The target is a protein containing a serine/threonine protein kinase-related domain, from the human gut metagenome.

Target sequence: MSELSNYIDEYLKTEYTLKSTLKDSVQSSVYLYQKNDSAKQIVKISQKNRNDHVLRRLRGQLHKNTATIYEVCSNDEDVTVLEEYISGATLRHIVEANGGTLKRELAVKYALDICNGLVFIHSLGIIHRDIKPSNIIITEQAKRLS

Starting minibinder: MSEEEKFIILAAKSQEGELTEEEKKELDKIRSKLSPDLLRKIIEKFKELSKKSGEFTKEIIFAILYIKNEIQENPELGETFVKELKKLVN

The two are predicted to dock like this:
Amino acid sequence: MSELSNYIDEYLKTEYTLKSTLKDSVQSSVYLYQKNDSAKQIVKISQKNRNDHVLRRLRGQLHKNTATIYEVCSNDEDVTVLEEYISGATLRHIVEANGGTLKRELAVKYALDICNGLVFIHSLGIIHRDIKPSNIIITEQAKRLS
Amino acid sequence: MSEEEKFIILAAKSQEGELTEEEKKELDKIRSKLSPDLLRKIIEKFKELSKKSGEFTKEIIFAILYIKNEIQENPELGETFVKELKKLVN
Repeated sequence: MSELSNYIDEYLKTEYTLKSTLKDSVQSSVYLYQKNDSAKQIVKISQKNRNDHVLRRLRGQLHKNTATIYEVCSNDEDVTVLEEYISGATLRHIVEANGGTLKRELAVKYALDICNGLVFIHSLGIIHRDIKPSNIIITEQAKRLS
Repeated sequence: MSEEEKFIILAAKSQEGELTEEEKKELDKIRSKLSPDLLRKIIEKFKELSKKSGEFTKEIIFAILYIKNEIQENPELGETFVKELKKLVN
């Protein structure tokens, strides 16, 4: 375990409470934390064989249509990320819940919000290769890439 | 069916799961021809298919995501796509 991974775990112990385990498999884990005395939530994501270069360029970059990455820690096998928890339904779920369609105006609005997030990511020299219905979270205030 | 309509169906299917090898080849042929003119035709097909209901189907919505993946690195196509999509709601 790296010094940076120990730092992340120590930070979480001090400032946050583990709320739930969203995923725990051999290849990856996702843990949901809530900041003590606050509504702020973050996720700790660990993945084997993940490239950390893109994540490091995204670290600390703020945009209303993208999830913020707060910290990146890596060792020879794993990359661990602390990132903003985005609460909301996926685009897939919203379309399915609405009978397989959306009003044309709403669908175009979602598409344009996604474009805004992509323009921001591209301004950092990054290409997002996995834009899928399950990776787009619709929130009450904004549409966000995850 | 038209090339545009076939593209929409295949692109949407690729967003949900695996295409057969034949479907992949067919989608790749159309994808390789993407141009401002083809994008306009595809988006006109979105308009045509949604004219009576005022609604986009799942296939149209998922095809939009596929297109975004494919044109990210091409500013001309990106600009065309955004411009033409905006026309559908004005």

All structures and outcomes here are computed predictions, not experimental measurements.

The first variant changed the binder by G54D/L65F. G54, in a loop, made a backbone hydrogen bond with target R104, while L65, in helix 4, lay against target L91, K132, P133 and I136. The pair was predicted to be damaging. D54 added a salt bridge to target K103, and F65 shifted toward target Y110, A111 and I114. Binder F56 lost its packing on target A107 and V108, perhaps outweighing those gains.

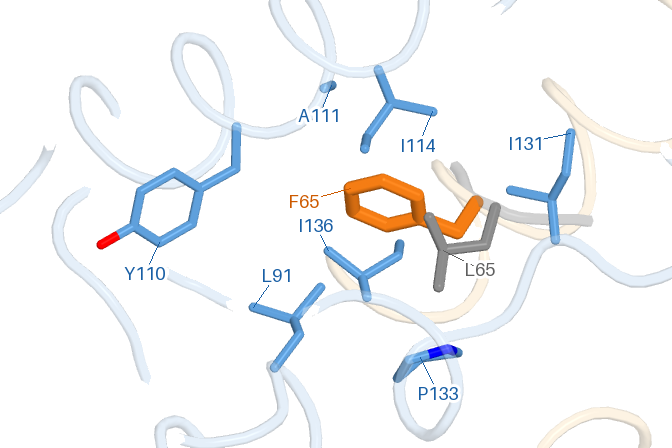
L65F is shown near target L91, Y110, A111 and I114, with the old side chain gray, the new one orange and target residues blue. Each close-up shows one of several predicted models, with close polar atoms joined by dashes; the description keeps to bonds found in a majority of the models.

In the starting design, F56 rested on target R104, A107 and V108, N69 hydrogen-bonded to the backbone of target I131, and K86 touched target L112. Changing them by F56S/N69M/K86R was predicted to be severely damaging. No reliable pose emerged, possibly because both an aromatic contact and a polar side chain were removed.

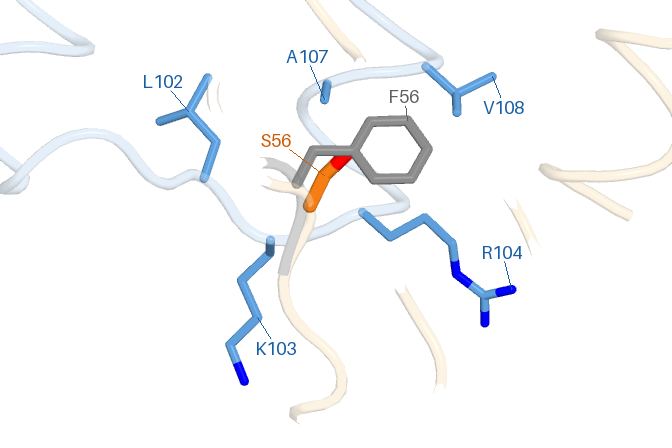
F56S is shown with target R104, A107 and V108.

S50N/G54D altered two binder residues that hydrogen-bonded to target R104. The prediction was that this would be damaging. N50 bonded to R104 through backbone, and D54 again paired with target K103. Binder F56 and L65 lost contact with target V108 and K132, respectively, so the new charge pair may not have made up for poorer packing.

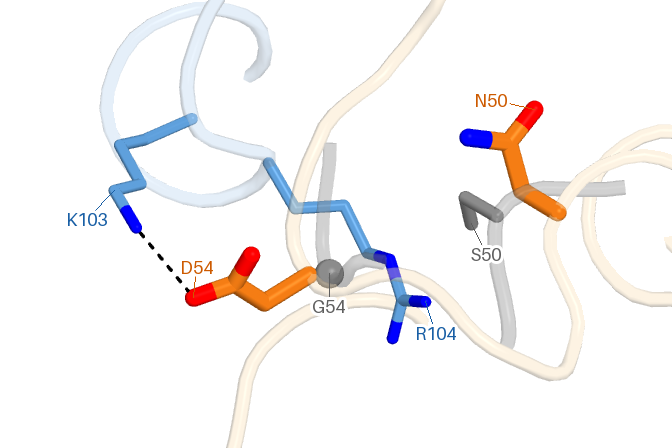
S50N and G54D appear beside target K103 and R104.

Next came K51Y/G54D/K68E. K51 had no stable contact, G54 bonded to target R104, and K68 lay along target A111, I114 and C115, bonding to the A111 backbone. This combination was predicted to be highly advantageous and became the running best. In a shifted pose, Y51 grazed target R104 and D54 formed a salt bridge with it. E68 packed against target L118 and I131 and hydrogen-bonded to target H122. Acidic groups plausibly suited these arginine and histidine partners, though no single change could be credited.

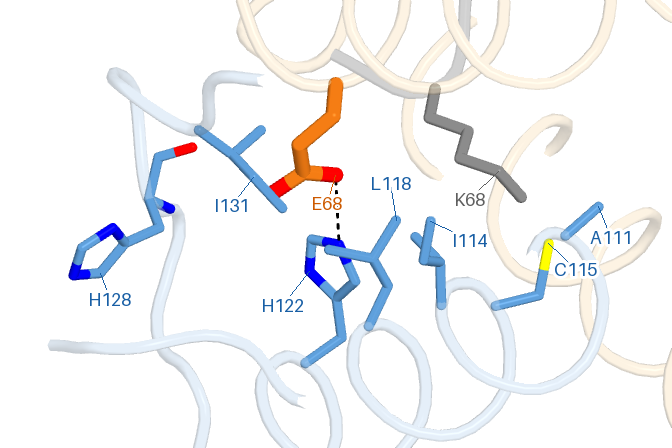
K68E is shown among target A111, C115, L118, H122 and I131.

On the new running best, S53D/F62I replaced a serine that brushed target R104 and a phenylalanine seated against target L91, V95 and P133. Heavy damage was predicted, with no dependable pose. Isoleucine may have been too short to span that hydrophobic patch, although D53 could also have contributed.

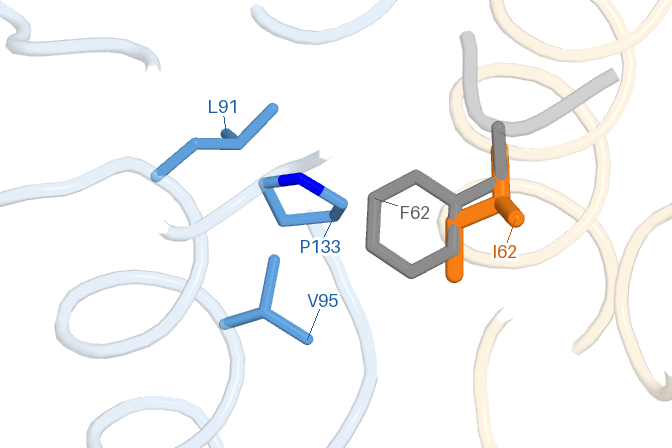
F62I is shown with target L91, V95 and P133.

F62T/N69V/Q72S changed the same phenylalanine, along with N69, which bonded to the backbone of target D130 and I131, and Q72, which bonded to target H122. The set was predicted to be damaging. The pose shifted, and S72 kept the histidine bond, but T62 had no lasting contact and V69 only glancing ones. A likely cost was that valine's side chain cannot hydrogen-bond to an exposed target loop.

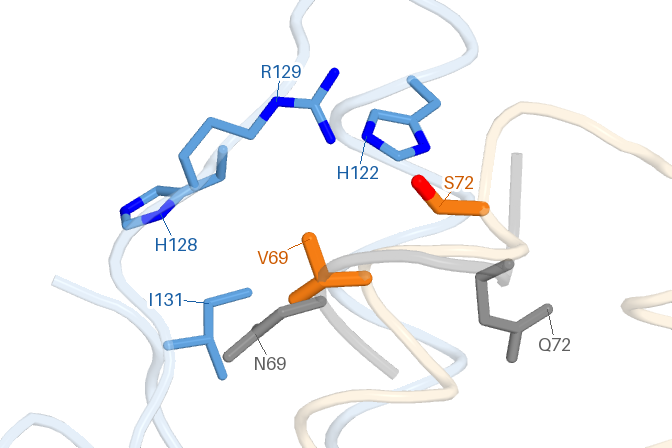
N69V and Q72S appear near target H122, H128, R129 and I131, with the old binder laid onto the new pose.

In E16D/F62I/L85M, the residues replaced were E16, by now without a steady partner, F62 on its hydrophobic patch, and L85, which lay on target C115, L118 and V119. The variant was predicted to be very damaging. D16 gained a salt bridge to target R92, but I62 retained only target P133 and M85 only target C115. Thinner packing from helices 4 and 5 probably mattered more than the added charge pair.

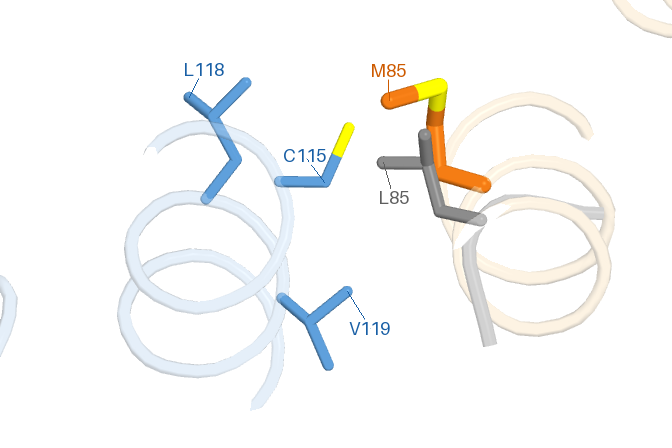
L85M is shown against target C115, L118 and V119.

E16K/T57Q/N69F reversed the charge of the unpartnered E16 and removed two hydrogen-bonding side chains: T57, bonded to the backbone of target L102, and N69, bonded to that of target D130 and I131. The predicted effect was severely damaging. Without a credible pose, crowding by the larger residues at 57 and 69 remained only a possible explanation.

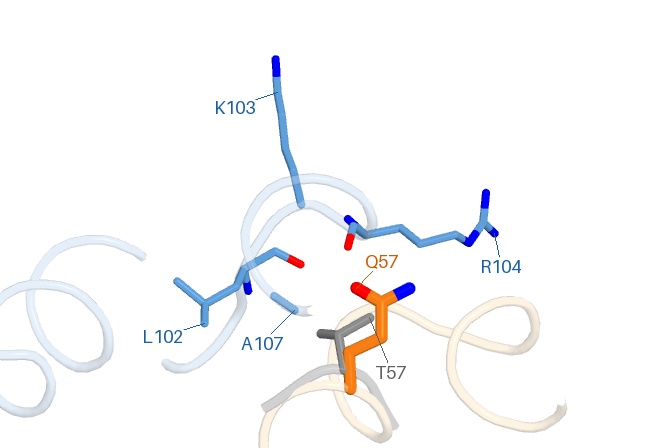
T57Q is shown beside target L102, R104 and A107.

Before S53Y/K58N/K86I, S53 lightly touched target R104, K58 bonded to the backbone of target G100 and lay on target L102, and K86 rested on target V119. These changes were predicted to be damaging. The binder shifted, with Y53 and N58 making backbone bonds to target R104 and G100, and I86 just reaching target L112. Binder T57 lost its contacts too, so packing was probably poorer overall.

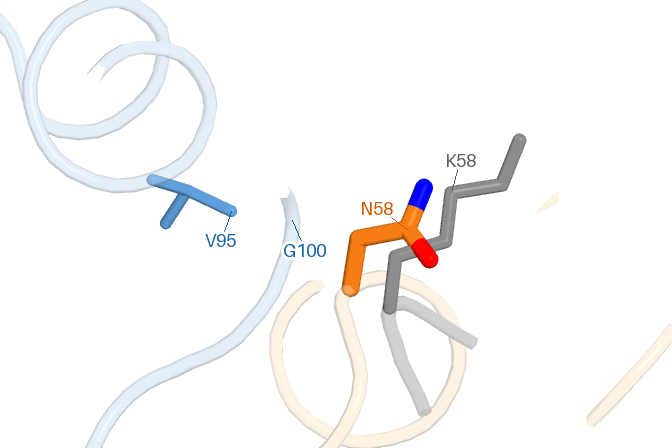
K58N appears near target V95 and G100, with the old binder laid onto the new pose.

I61A/N69E/E73D altered I61, packed against target A107 and A111, the backbone-binding N69, and E73, which formed a salt bridge with target R129. The model predicted it to be strongly damaging. In a different pose, A61 touched target V95, E69 had no stable partner, and D73 lacked the salt bridge. Shortening 61 and 73 while losing the amide at 69 may have left too little to hold the earlier orientation.

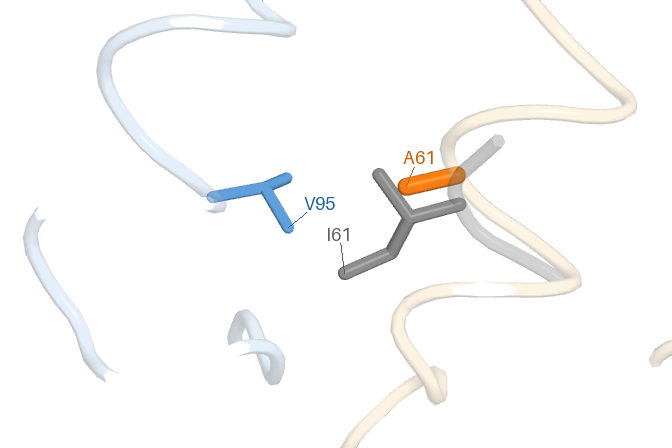
I61A appears near target V95, with the old binder laid onto the new pose.

D54 paired with target R104, F62 covered target L91, V95 and P133, and E68 engaged target L118, H122 and I131. Replacing them in D54E/F62G/E68Q was predicted to be highly damaging, and no convincing pose was found. Glycine removed the aromatic ring and may have loosened helix 4, though either other change could have added to the loss.

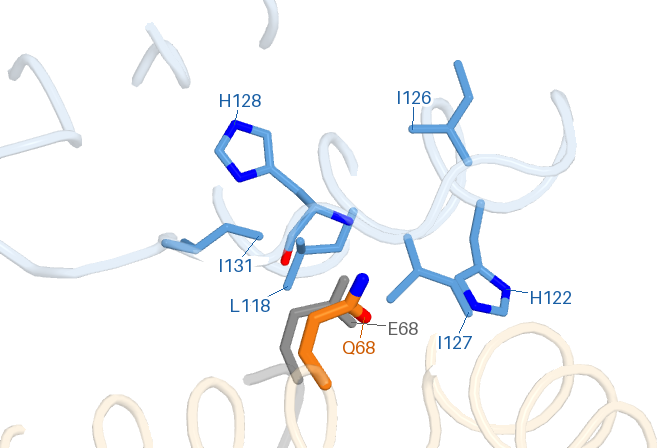
E68Q is shown with target L118, H122, H128 and I131.

T57L/L88Y/V89Q changed T57, bonded to target L102, and two helix 5 residues: L88, skimming target L112 and C115, and V89, packed on target C115 and N116. Here the predicted result was damaging. L57 still lay on target R104 and A107 but lacked the hydrogen bond, Y88 made little contact, and Q89 bonded to target N116. Lost packing at 89, or binder K58 losing its bond to target G100, may have been responsible.

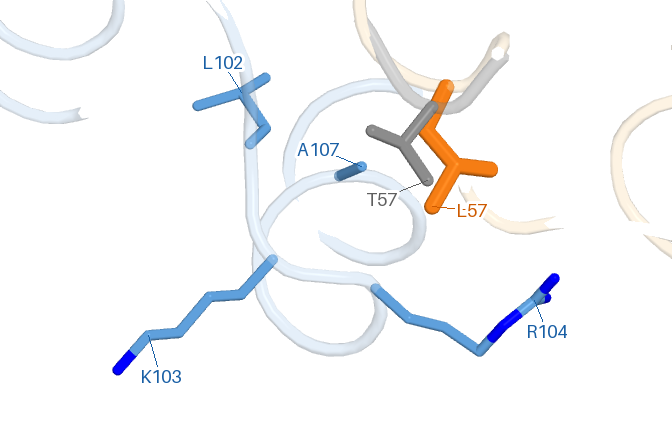
T57L is shown beside target L102, R104 and A107.

With K52S/K58V/L65F, the old residues were K52, lacking any regular contact, K58, bonded to target G100, and L65, lying on target I131, K132, P133 and I136. Together the changes were predicted to be very damaging. V58 touched target V95 in place of that bond, and F65 reached target L91 and I114. Binder I61, I64 and E68 all lost packing, suggesting that helix 4 sat less well.

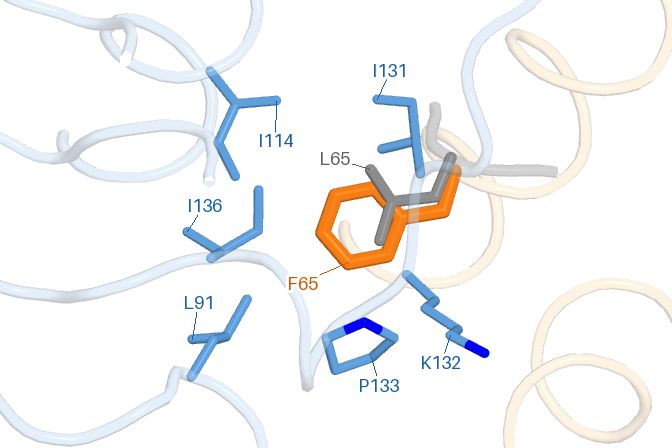
L65F is shown among target L91, I114, I131 and I136.

T57Q/I61F/L65R enlarged successive turns of helix 4, where T57 met target L102, R104 and A107, I61 met target A107 and A111, and L65 met the patch around target P133. The outcome was predicted to be severely damaging. No trustworthy pose resulted, plausibly because of the added bulk and a charge placed against hydrophobic residues.

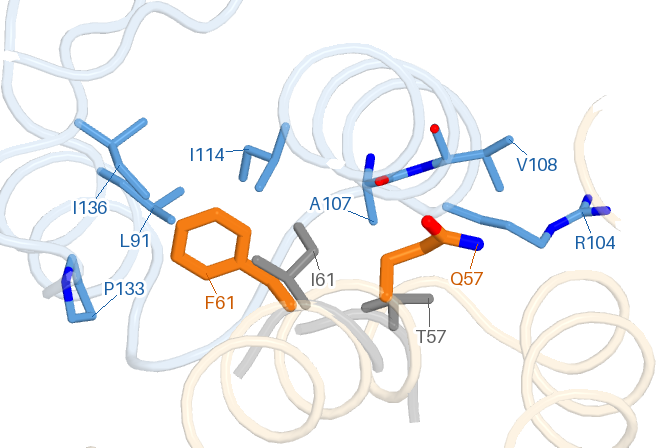
I61F and T57Q appear near target R104, A107 and V108, with the variant laid onto the earlier design's pose.

E68D/E73S shortened the glutamates that engaged target H122 and R129, respectively. This pair was predicted to be damaging. D68 kept the hydrogen bond and the packing on target L118 and I131, whereas S73 merely brushed target H128. The missing salt bridge was therefore the likelier cause.

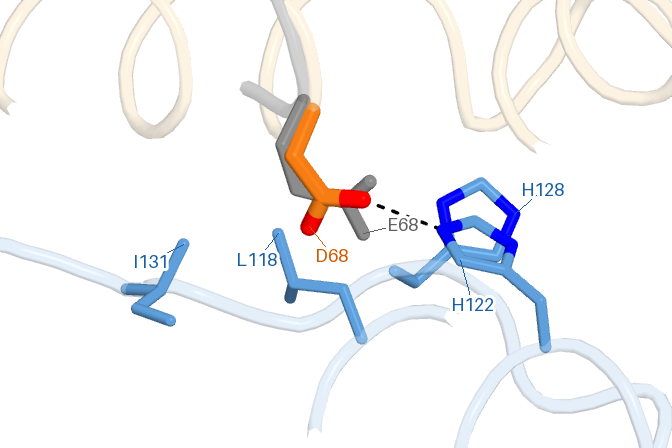
E68D is shown with target L118, H122 and I131.

T57G/L65F removed the threonine bonded to target L102 and enlarged the leucine lying on target I131, K132, P133 and I136. The variant was predicted to be advantageous and became the running best. G57 made only faint contact, while F65 reached target L91 and I114 and kept I131, K132 and P133. Since L65F had appeared in damaging combinations, glycine may have let the helix settle around the larger ring, but neither change was tested alone.

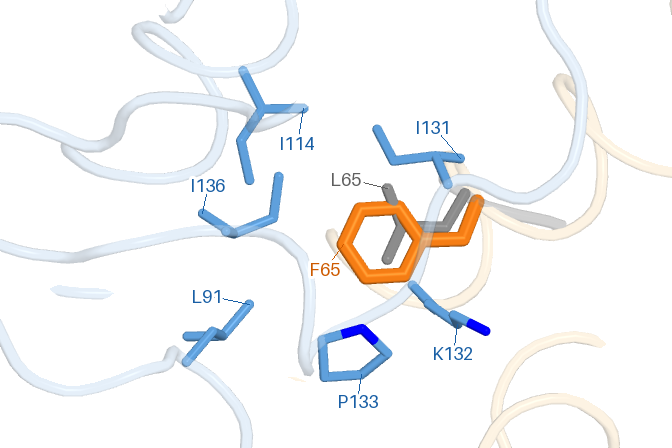
L65F is shown among target L91, I114, I131, K132 and P133.

In that design, Y51 grazed target R104, I61 lay on target A107 and A111, and L85 lay on target C115 and L118. Y51F/I61V/L85R was predicted to be strongly damaging, leaving no reliable pose. A shorter side chain at 61 and a charge at 85 may both have disrupted hydrophobic packing.

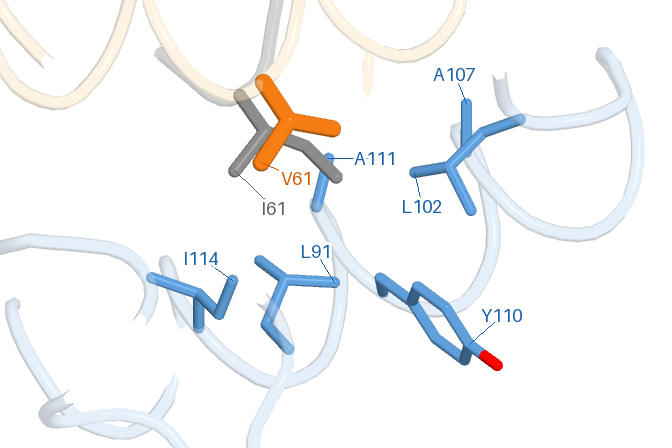
I61V is shown near target L102, A107 and A111.

The overall best carried K51Y/G54D/T57G/L65F/K68E. It had a confidently modelled interface and was predicted to bind far better than the starting design.

Final sequence: MSEEEKFIILAAKSQEGELTEEEKKELDKIRSKLSPDLLRKIIEKFKELSYKSDEFGKEIIFAIFYIENEIQENPELGETFVKELKKLVN

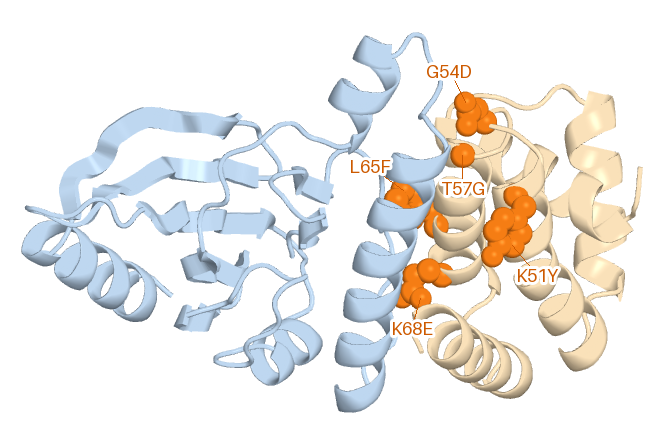
The whole final complex is shown with the target pale blue, the binder pale orange and the side chains that differ from the start as orange spheres.

The predictions favored a hydrophobic core on binder helix 4: I61 against target A107 and A111, F62 against target P133, and F65, alongside G57, against target L91, I114 and I131 to P133. Helix 5 extended it, with F81 and V82 on target H122, and L85, K86 and V89 along target C115 to V119. Around this core, they favored polar side chains with specific partners: D54 near target R104, K58 at the target G100 backbone, E68 at target H122, N69 at the target I131 backbone, and E73 at target R129.

The changes to avoid, judged from combinations rather than single changes, were smaller residues at 62, replacements of I61, K58 or N69, longer side chains at 57, arginine at 65 or 85, and loss of the salt bridge at 73. New salt bridges did not improve predicted binding when packing was lost elsewhere.